# Mutational analysis of an antibody Fv against a helix-turn-helix protein

The starting design is an antibody Fv modelled against a helix-turn-helix domain protein from Cyanophyceae.

Target: MGYVRLKIRELAEQRGWTLKDVANRSGVNYNTVRSYVQRGALNTVDLSAVFKIAQAFEVTLEELVEVVED

Starting design: VH: EVKLEESGGGLVQAGGSMKLSCVASGFTSKDDDANWVRQSPEKGLEWVAEIFEERDEPATHYAESVKGRFSISRDDSRSTVYLQMNNLRAEDTGIYYCTRYVIVGGTYRLYWGQGTSVTVSS VL: DIVLTQSPASLAVSPGQRATISCRPSESVLHDGINQLNWFQQKPGQPPKLLIYAGDNLDSGVPARFTGSGSGTDFSLNIHPMEEDDIAMYFCQQEGNGSYTFGGGTKLEIK

Predicted starting complex, target first:
């Protein structure tokens, strides 16, 4: 079983950012950012929100997204 | 084991003041948001206030019903979140819970305290 | 503030059957592609416990018989099969921009 997730917490930790900092820098609602971290496996996401987060970290979408294999 | 424990509740006259404390244990966190939520039979569950990570001016938000009367603060050296309540009214009566999102096992988990009772007599 | 209307106020369900609880926000709680709507369970003498977050995501350790669905202004919590351990109050909650509100609650009982 495999799934896709966003590496938000990892990228934030590398930069010394909180999730509130991620929200402020990306313009994405804080509770949405937290929900992405809580969720783990992606079913539906707003690609615009994901793109804004990637831009705030200055990474590509590919660098933000992780495929997890069990 | 993560635990949140509220204290400071009790009986108070309308127009009075009271300060609640919420002591956290069982984790060290630099990235969490903390909240106060109250519950009464008449109004059910009501969010009261929110505070983000400790810094010079932490971001805070308040329910409209308490703006200008309540103040949320935190002191991470004591692992404590506070709620200063001024000009108390009968409708402020209820059980006050603190809640926090805490990173455990690589993700956020939501924790609630057991609550402290506040009774505002008219 | 967003008002959350829960229905029914009280519901009795036989063990093994399906319980369905509705939550209708007065305006959409869909923000940045995420429905900012949570479900909580509260048993007597205890604080609320998170069951479902962001509309349909099961919190860790919550049994799979709990299911959240819906979007925007119309949400449901489904419990199937109903068990005696599920007797509790259930609340929905929205996490909008700097404003959080709860539904009035639904009491779930064994029929």

Numbering is sequential along each chain. Binder residues are marked heavy or light, and unmarked residues belong to the target. Every structure and binding effect described here is predicted by computation rather than measured.

Heavy CDR-H1 and CDR-H2 cover Thr18 to Asp21 and Tyr30, while CDR-H3 reaches Arg9, Leu19, Arg34, Val37 and Gln38. Light CDR-L1 lies along Thr32, Ser35 and Tyr36, light Tyr53 meets Gln38 and Arg39, and light Glu95 forms a salt bridge with Arg34.

## Mutant 1

Heavy tyrosine 108 to serine underperforms badly in silico. The CDR-H3 ring lies against Leu19, Arg34, Val37 and Gln38, but the mutant yields no reliable binding mode, so the serine's contacts are unknown.

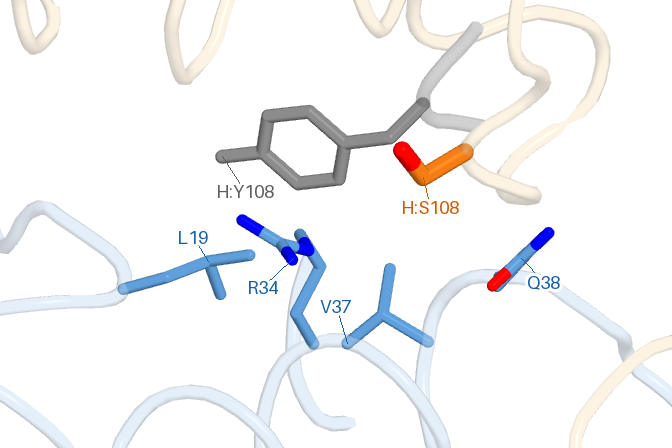
Heavy tyrosine 108 to serine near Leu19, Arg34, Val37 and Gln38, with the old side chain gray, the new orange and target residues blue. Only one of the repeated predictions is pictured each time, with dashes for its possible hydrogen bonds; some don't hold up in repeat predictions, and the text doesn't count them.

## Mutant 2

Together, heavy glutamate 53 to serine, heavy tyrosine 101 to aspartate and heavy tyrosine 108 to leucine underperform the incumbent. Heavy Asp101 gains a salt bridge with Arg34, but heavy Ser53 loses the Thr18 hydrogen bond and heavy Leu108 keeps only Arg34 as a packing partner. The losses apparently outweigh the gains.

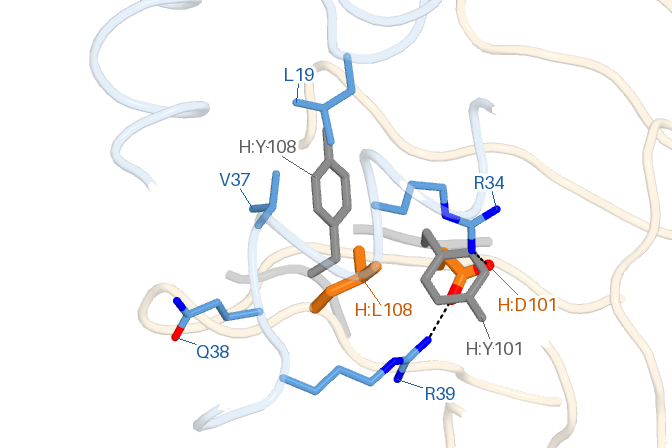
Heavy tyrosine 108 to leucine and heavy tyrosine 101 to aspartate near Leu19, Arg34 and Arg39.

## Mutant 3

This mutant combines heavy aspartate 31 to serine, heavy glycine 106 to serine and light aspartate 56 to arginine, and it underperforms. Heavy Ser31 gives up contact with Thr18 and a hydrogen bond to the Leu19 backbone. Heavy Ser106 and light Arg56 only graze Arg9 and Thr44 respectively, probably too little to compensate.

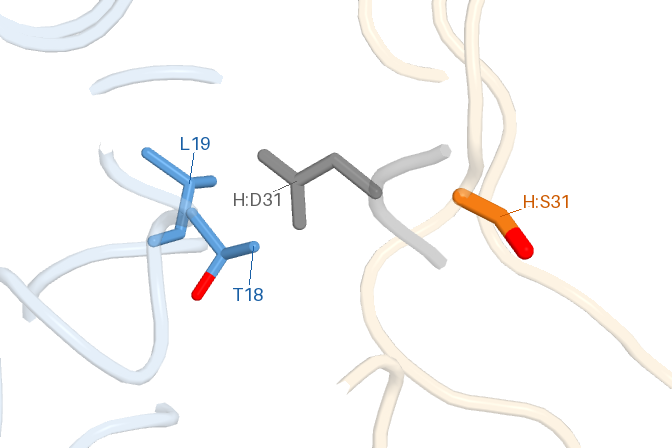
Heavy aspartate 31 to serine beside Thr18 and Leu19.

## Mutant 4

With heavy tyrosine 108 to histidine, the design underperforms severely. No dependable complex emerges, which suggests that a smaller, more polar ring cannot stand in for tyrosine in this background.

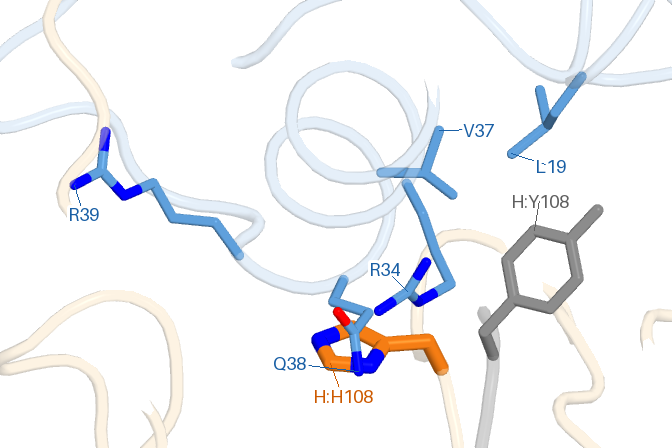
Heavy tyrosine 108 to histidine, superimposed on the incumbent's pose, near Leu19, Arg34 and Val37.

## Mutant 5

Heavy tyrosine 108 to asparagine, light glutamine 36 to aspartate and light tyrosine 100 to serine jointly underperform by a wide margin. Both the CDR-H3 ring and the glutamine that bonds to Thr32 are gone. The mutant cannot be placed confidently, so the cause remains unresolved.

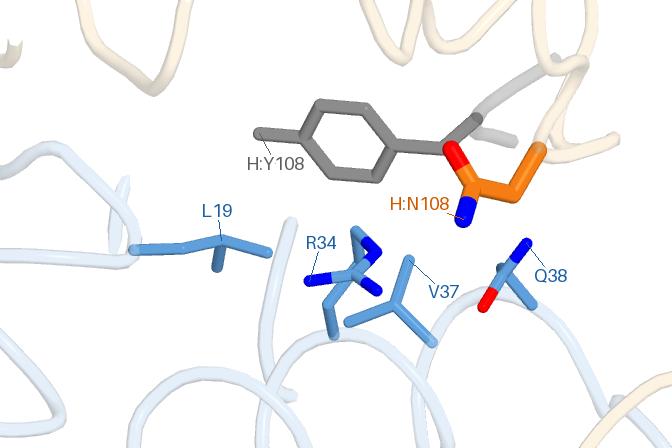
Heavy tyrosine 108 to asparagine, overlaid on the incumbent's pose, near Leu19, Arg34 and Gln38.

## Mutant 6

Light isoleucine 34 to valine outperforms the starting design in silico and becomes the incumbent. The shorter CDR-L1 side chain keeps Thr32 and Tyr36 but releases Ser35. The loop seems to settle more favorably: light His31 reaches Asn29, the light Gly33 backbone bonds to Asp46, and light Asp32 no longer sits close to that like charge.

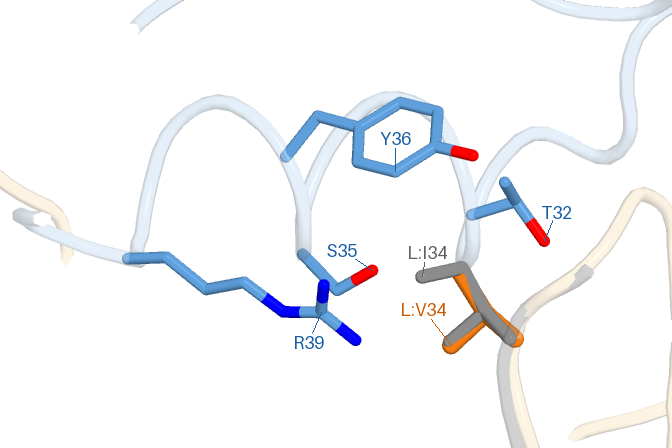
Light isoleucine 34 to valine beside Thr32, Ser35 and Tyr36.

## Mutant 7

Combining heavy glutamate 53 to serine, heavy tyrosine 101 to asparagine and light valine 34 to threonine gives a mutant that greatly underperforms. The replaced residues engage Thr18, Arg34, Thr32 and Tyr36, but without a trustworthy pose no single loss can be blamed.

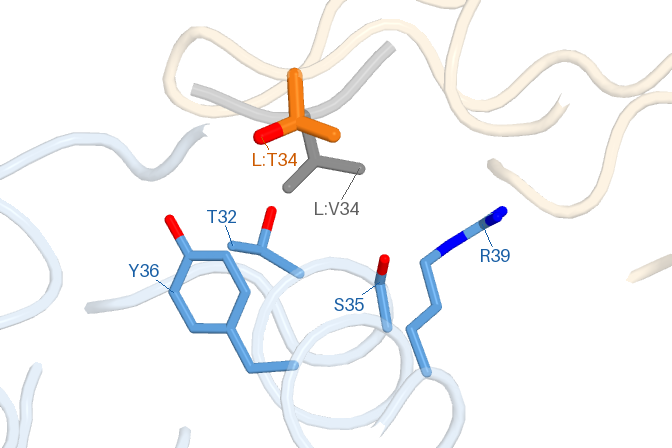
Light valine 34 to threonine beside Thr32, Ser35 and Tyr36.

## Mutant 8

Heavy tyrosine 101 to arginine underperforms sharply. The tyrosine rests against Arg34 and hydrogen-bonds to it, whereas the arginine puts two positive charges side by side. Repulsion is the likely cause, and two hydrogen bonds to the Gln38 backbone also disappear.

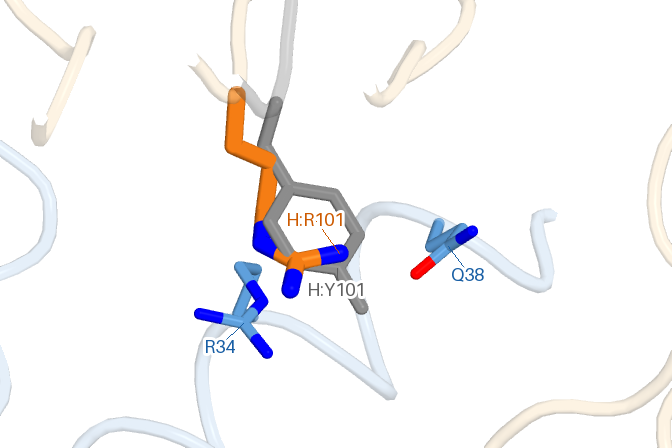
Heavy tyrosine 101 to arginine near Arg34 and Gln38.

## Mutant 9

Paired, heavy glycine 106 to methionine and light tyrosine 100 to phenylalanine fall far below the incumbent. The methionine only brushes Arg5, Arg9, Glu10 and Val37, and the phenylalanine loses a faint Asn31 contact. Heavy Thr107 also loses its bond to the Gln38 backbone, though these modest changes hardly explain so large a drop.

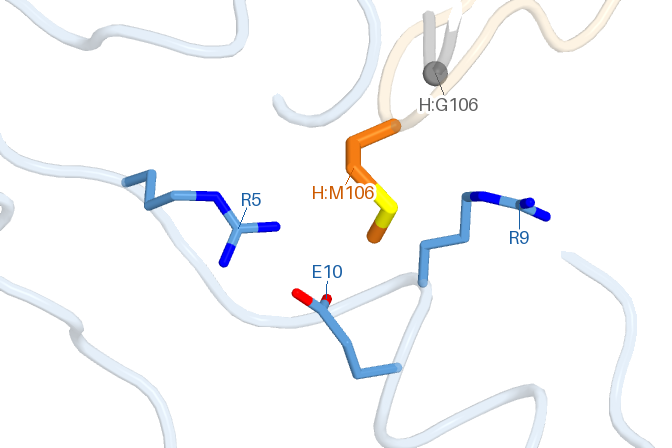
Heavy glycine 106 to methionine near Arg5, Arg9 and Glu10.

## Mutant 10

Heavy phenylalanine 52 to glycine, heavy tyrosine 108 to lysine and light tyrosine 53 to tryptophan together underperform drastically. No credible pose is found. Removing the ring that covers Lys20 and Tyr30, adding positive charge near Arg34 and adding bulk beside Gln38 could each contribute.

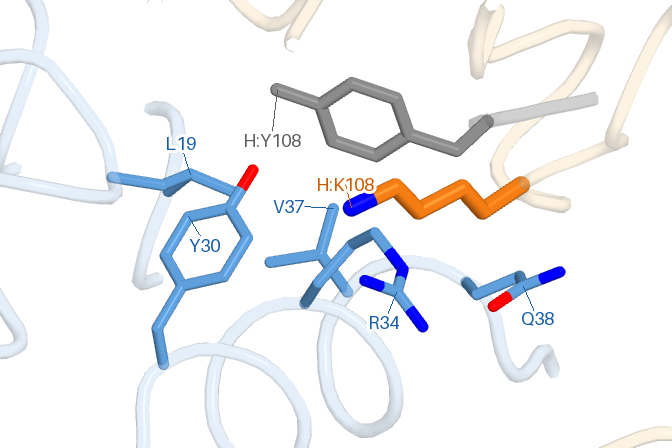
Heavy tyrosine 108 to lysine, placed on the incumbent's pose, near Leu19, Tyr30 and Arg34.

## Mutant 11

Heavy tyrosine 108 to serine with light tyrosine 53 to phenylalanine outperforms the incumbent, and both mutations are carried forward. Heavy Ser108 leaves Leu19 and Arg34 but nestles against Val37 and Gln38, bonding backbone to backbone with Val37. Light Phe53, a framework residue, loses the hydrogen bond to Gln38 yet still covers Gln38 and Arg39, while heavy Asp31 gains contact with Leu19.

The same serine fares badly in mutant 1, so its effect appears to depend on light Phe53, light Val34 or both.

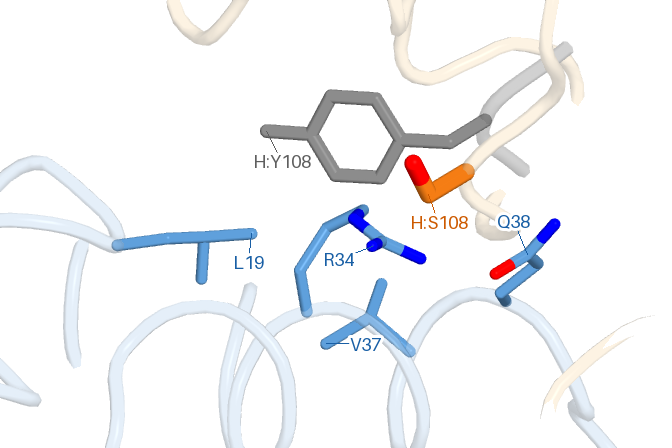
Heavy tyrosine 108 to serine among Leu19, Arg34, Val37 and Gln38.

## Mutant 12

With heavy serine 108 to phenylalanine and light phenylalanine 53 to aspartate, the design underperforms by far. Heavy Phe108 regains Leu19 and Arg34 but loses the Val37 backbone bond. Light Asp53 trades packing against Gln38 and Arg39 for a hydrogen bond to Gln38, plausibly a poor exchange, although neither mutation is tested alone.

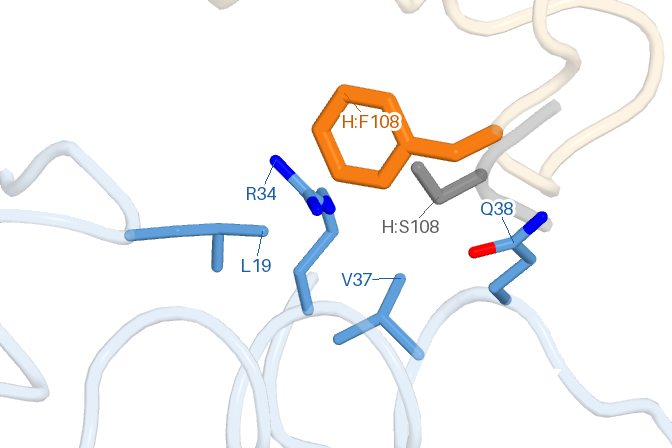
Heavy serine 108 to phenylalanine among Leu19, Arg34, Val37 and Gln38.

## Mutant 13

Heavy tyrosine 101 to serine plus light glutamine 36 to leucine strongly underperforms in silico. The serine no longer reaches Arg34, and the leucine touches Asn31 without the amide's hydrogen bonds to Thr32 and the Asn31 backbone. Heavy-chain packing against Tyr30 is lost too, so the damage may be spread across the interface.

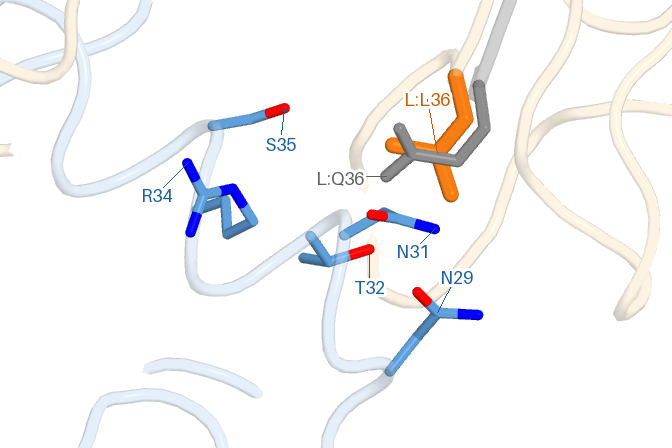
Light glutamine 36 to leucine near Asn31 and Thr32.

## Mutant 14

A mutant carrying heavy arginine 55 to histidine, heavy glycine 106 to valine and light aspartate 32 to leucine outperforms the incumbent and replaces it. Heavy His55 gives up the Asp21 salt bridge, while neighboring heavy Asp56 engages Thr18 and Lys20, despite nearing Asp21. Heavy Val106 adds packing against Arg9 and Glu10. Light Leu32 keeps Val28, exchanges Asn29 and Thr32 for Asp46, and bonds through its backbone to Tyr36. Added nonpolar contact and one less acid near Asp46 may explain the gain, but no mutation is isolated.

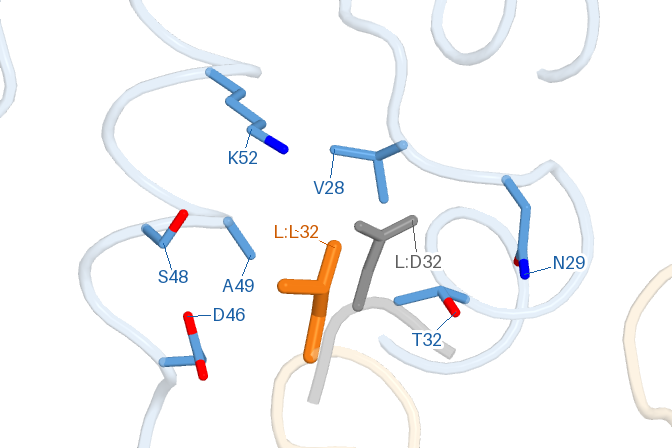
Light aspartate 32 to leucine near Val28, Asn29, Thr32 and Asp46.

## Mutant 15

Light tyrosine 100 to arginine underperforms. This CDR-L3 position loses its hydrogen bond to Asn31 and brings a positive charge close to Arg34, which probably repels it, as in mutant 8.

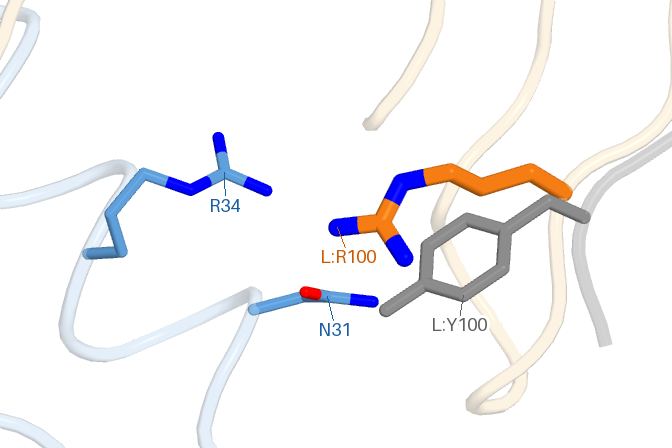
Light tyrosine 100 to arginine beside Asn31 and Arg34.

## Mutant 16

Heavy glutamate 53 to glycine and light alanine 54 to asparagine together underperform severely. Their respective contacts with Thr18 and Arg39 become marginal, and heavy Asp56 lets go of Thr18 and Lys20. A new salt bridge from heavy Glu50 to Arg34 seems unable to offset this loosening.

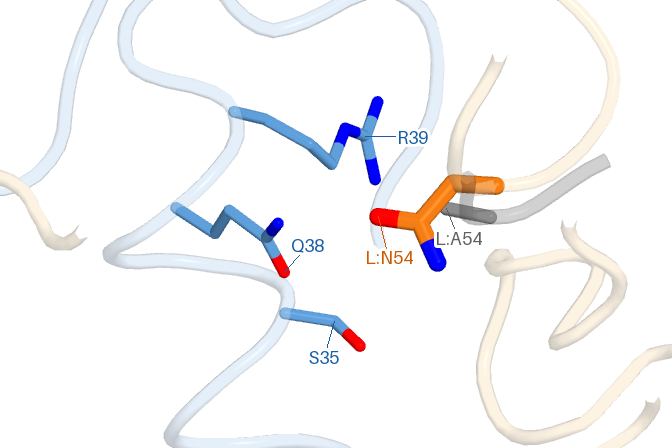
Light alanine 54 to asparagine near Ser35, Gln38 and Arg39.

## What the target wants from a binder

Mutant 14 is the best design overall, far outperforming the start in silico with a confidently predicted interface. It carries heavy His55, Val106 and Ser108, and light Leu32, Val34 and Phe53.

Final design: VH: EVKLEESGGGLVQAGGSMKLSCVASGFTSKDDDANWVRQSPEKGLEWVAEIFEEHDEPATHYAESVKGRFSISRDDSRSTVYLQMNNLRAEDTGIYYCTRYVIVGVTSRLYWGQGTSVTVSS VL: DIVLTQSPASLAVSPGQRATISCRPSESVLHLGVNQLNWFQQKPGQPPKLLIFAGDNLDSGVPARFTGSGSGTDFSLNIHPMEEDDIAMYFCQQEGNGSYTFGGGTKLEIK

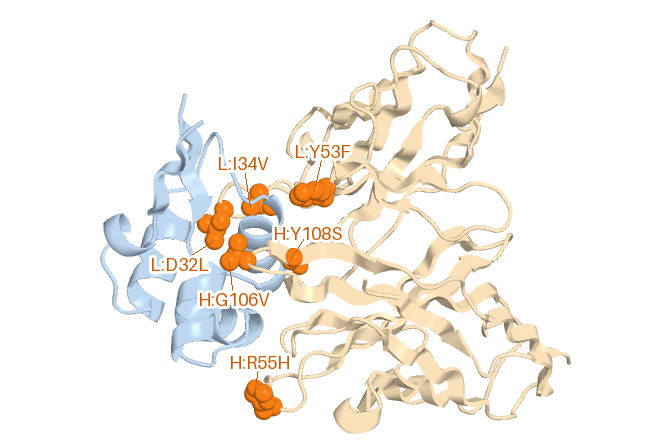
The final complex, with the target pale blue, the binder pale orange and side chains that differ from the start as orange spheres.

The predictions favor aromatic rings at three sites: heavy Phe52 against Lys20 and Tyr30, heavy Tyr101 against Arg34, and light Phe53 against Gln38 and Arg39. The favored design also keeps polar anchors, with heavy Asp31 at Arg9 and the Leu19 backbone, light Gln36 at Thr32, light Glu95 at Arg34 and light Tyr100 at Asn31.

Around these, the models prefer aliphatic side chains at light positions 32 and 34 and heavy position 106, although only light Val34 is shown to help on its own. Heavy position 108 depends on context, since serine is favored only alongside light Val34 and light Phe53.

The predictions most clearly disfavor positive charge near Arg34. On the weaker evidence of combined mutations, they also disfavor replacing the three rings with small or polar residues, or giving up contacts with Thr18, even when a new salt bridge forms in return.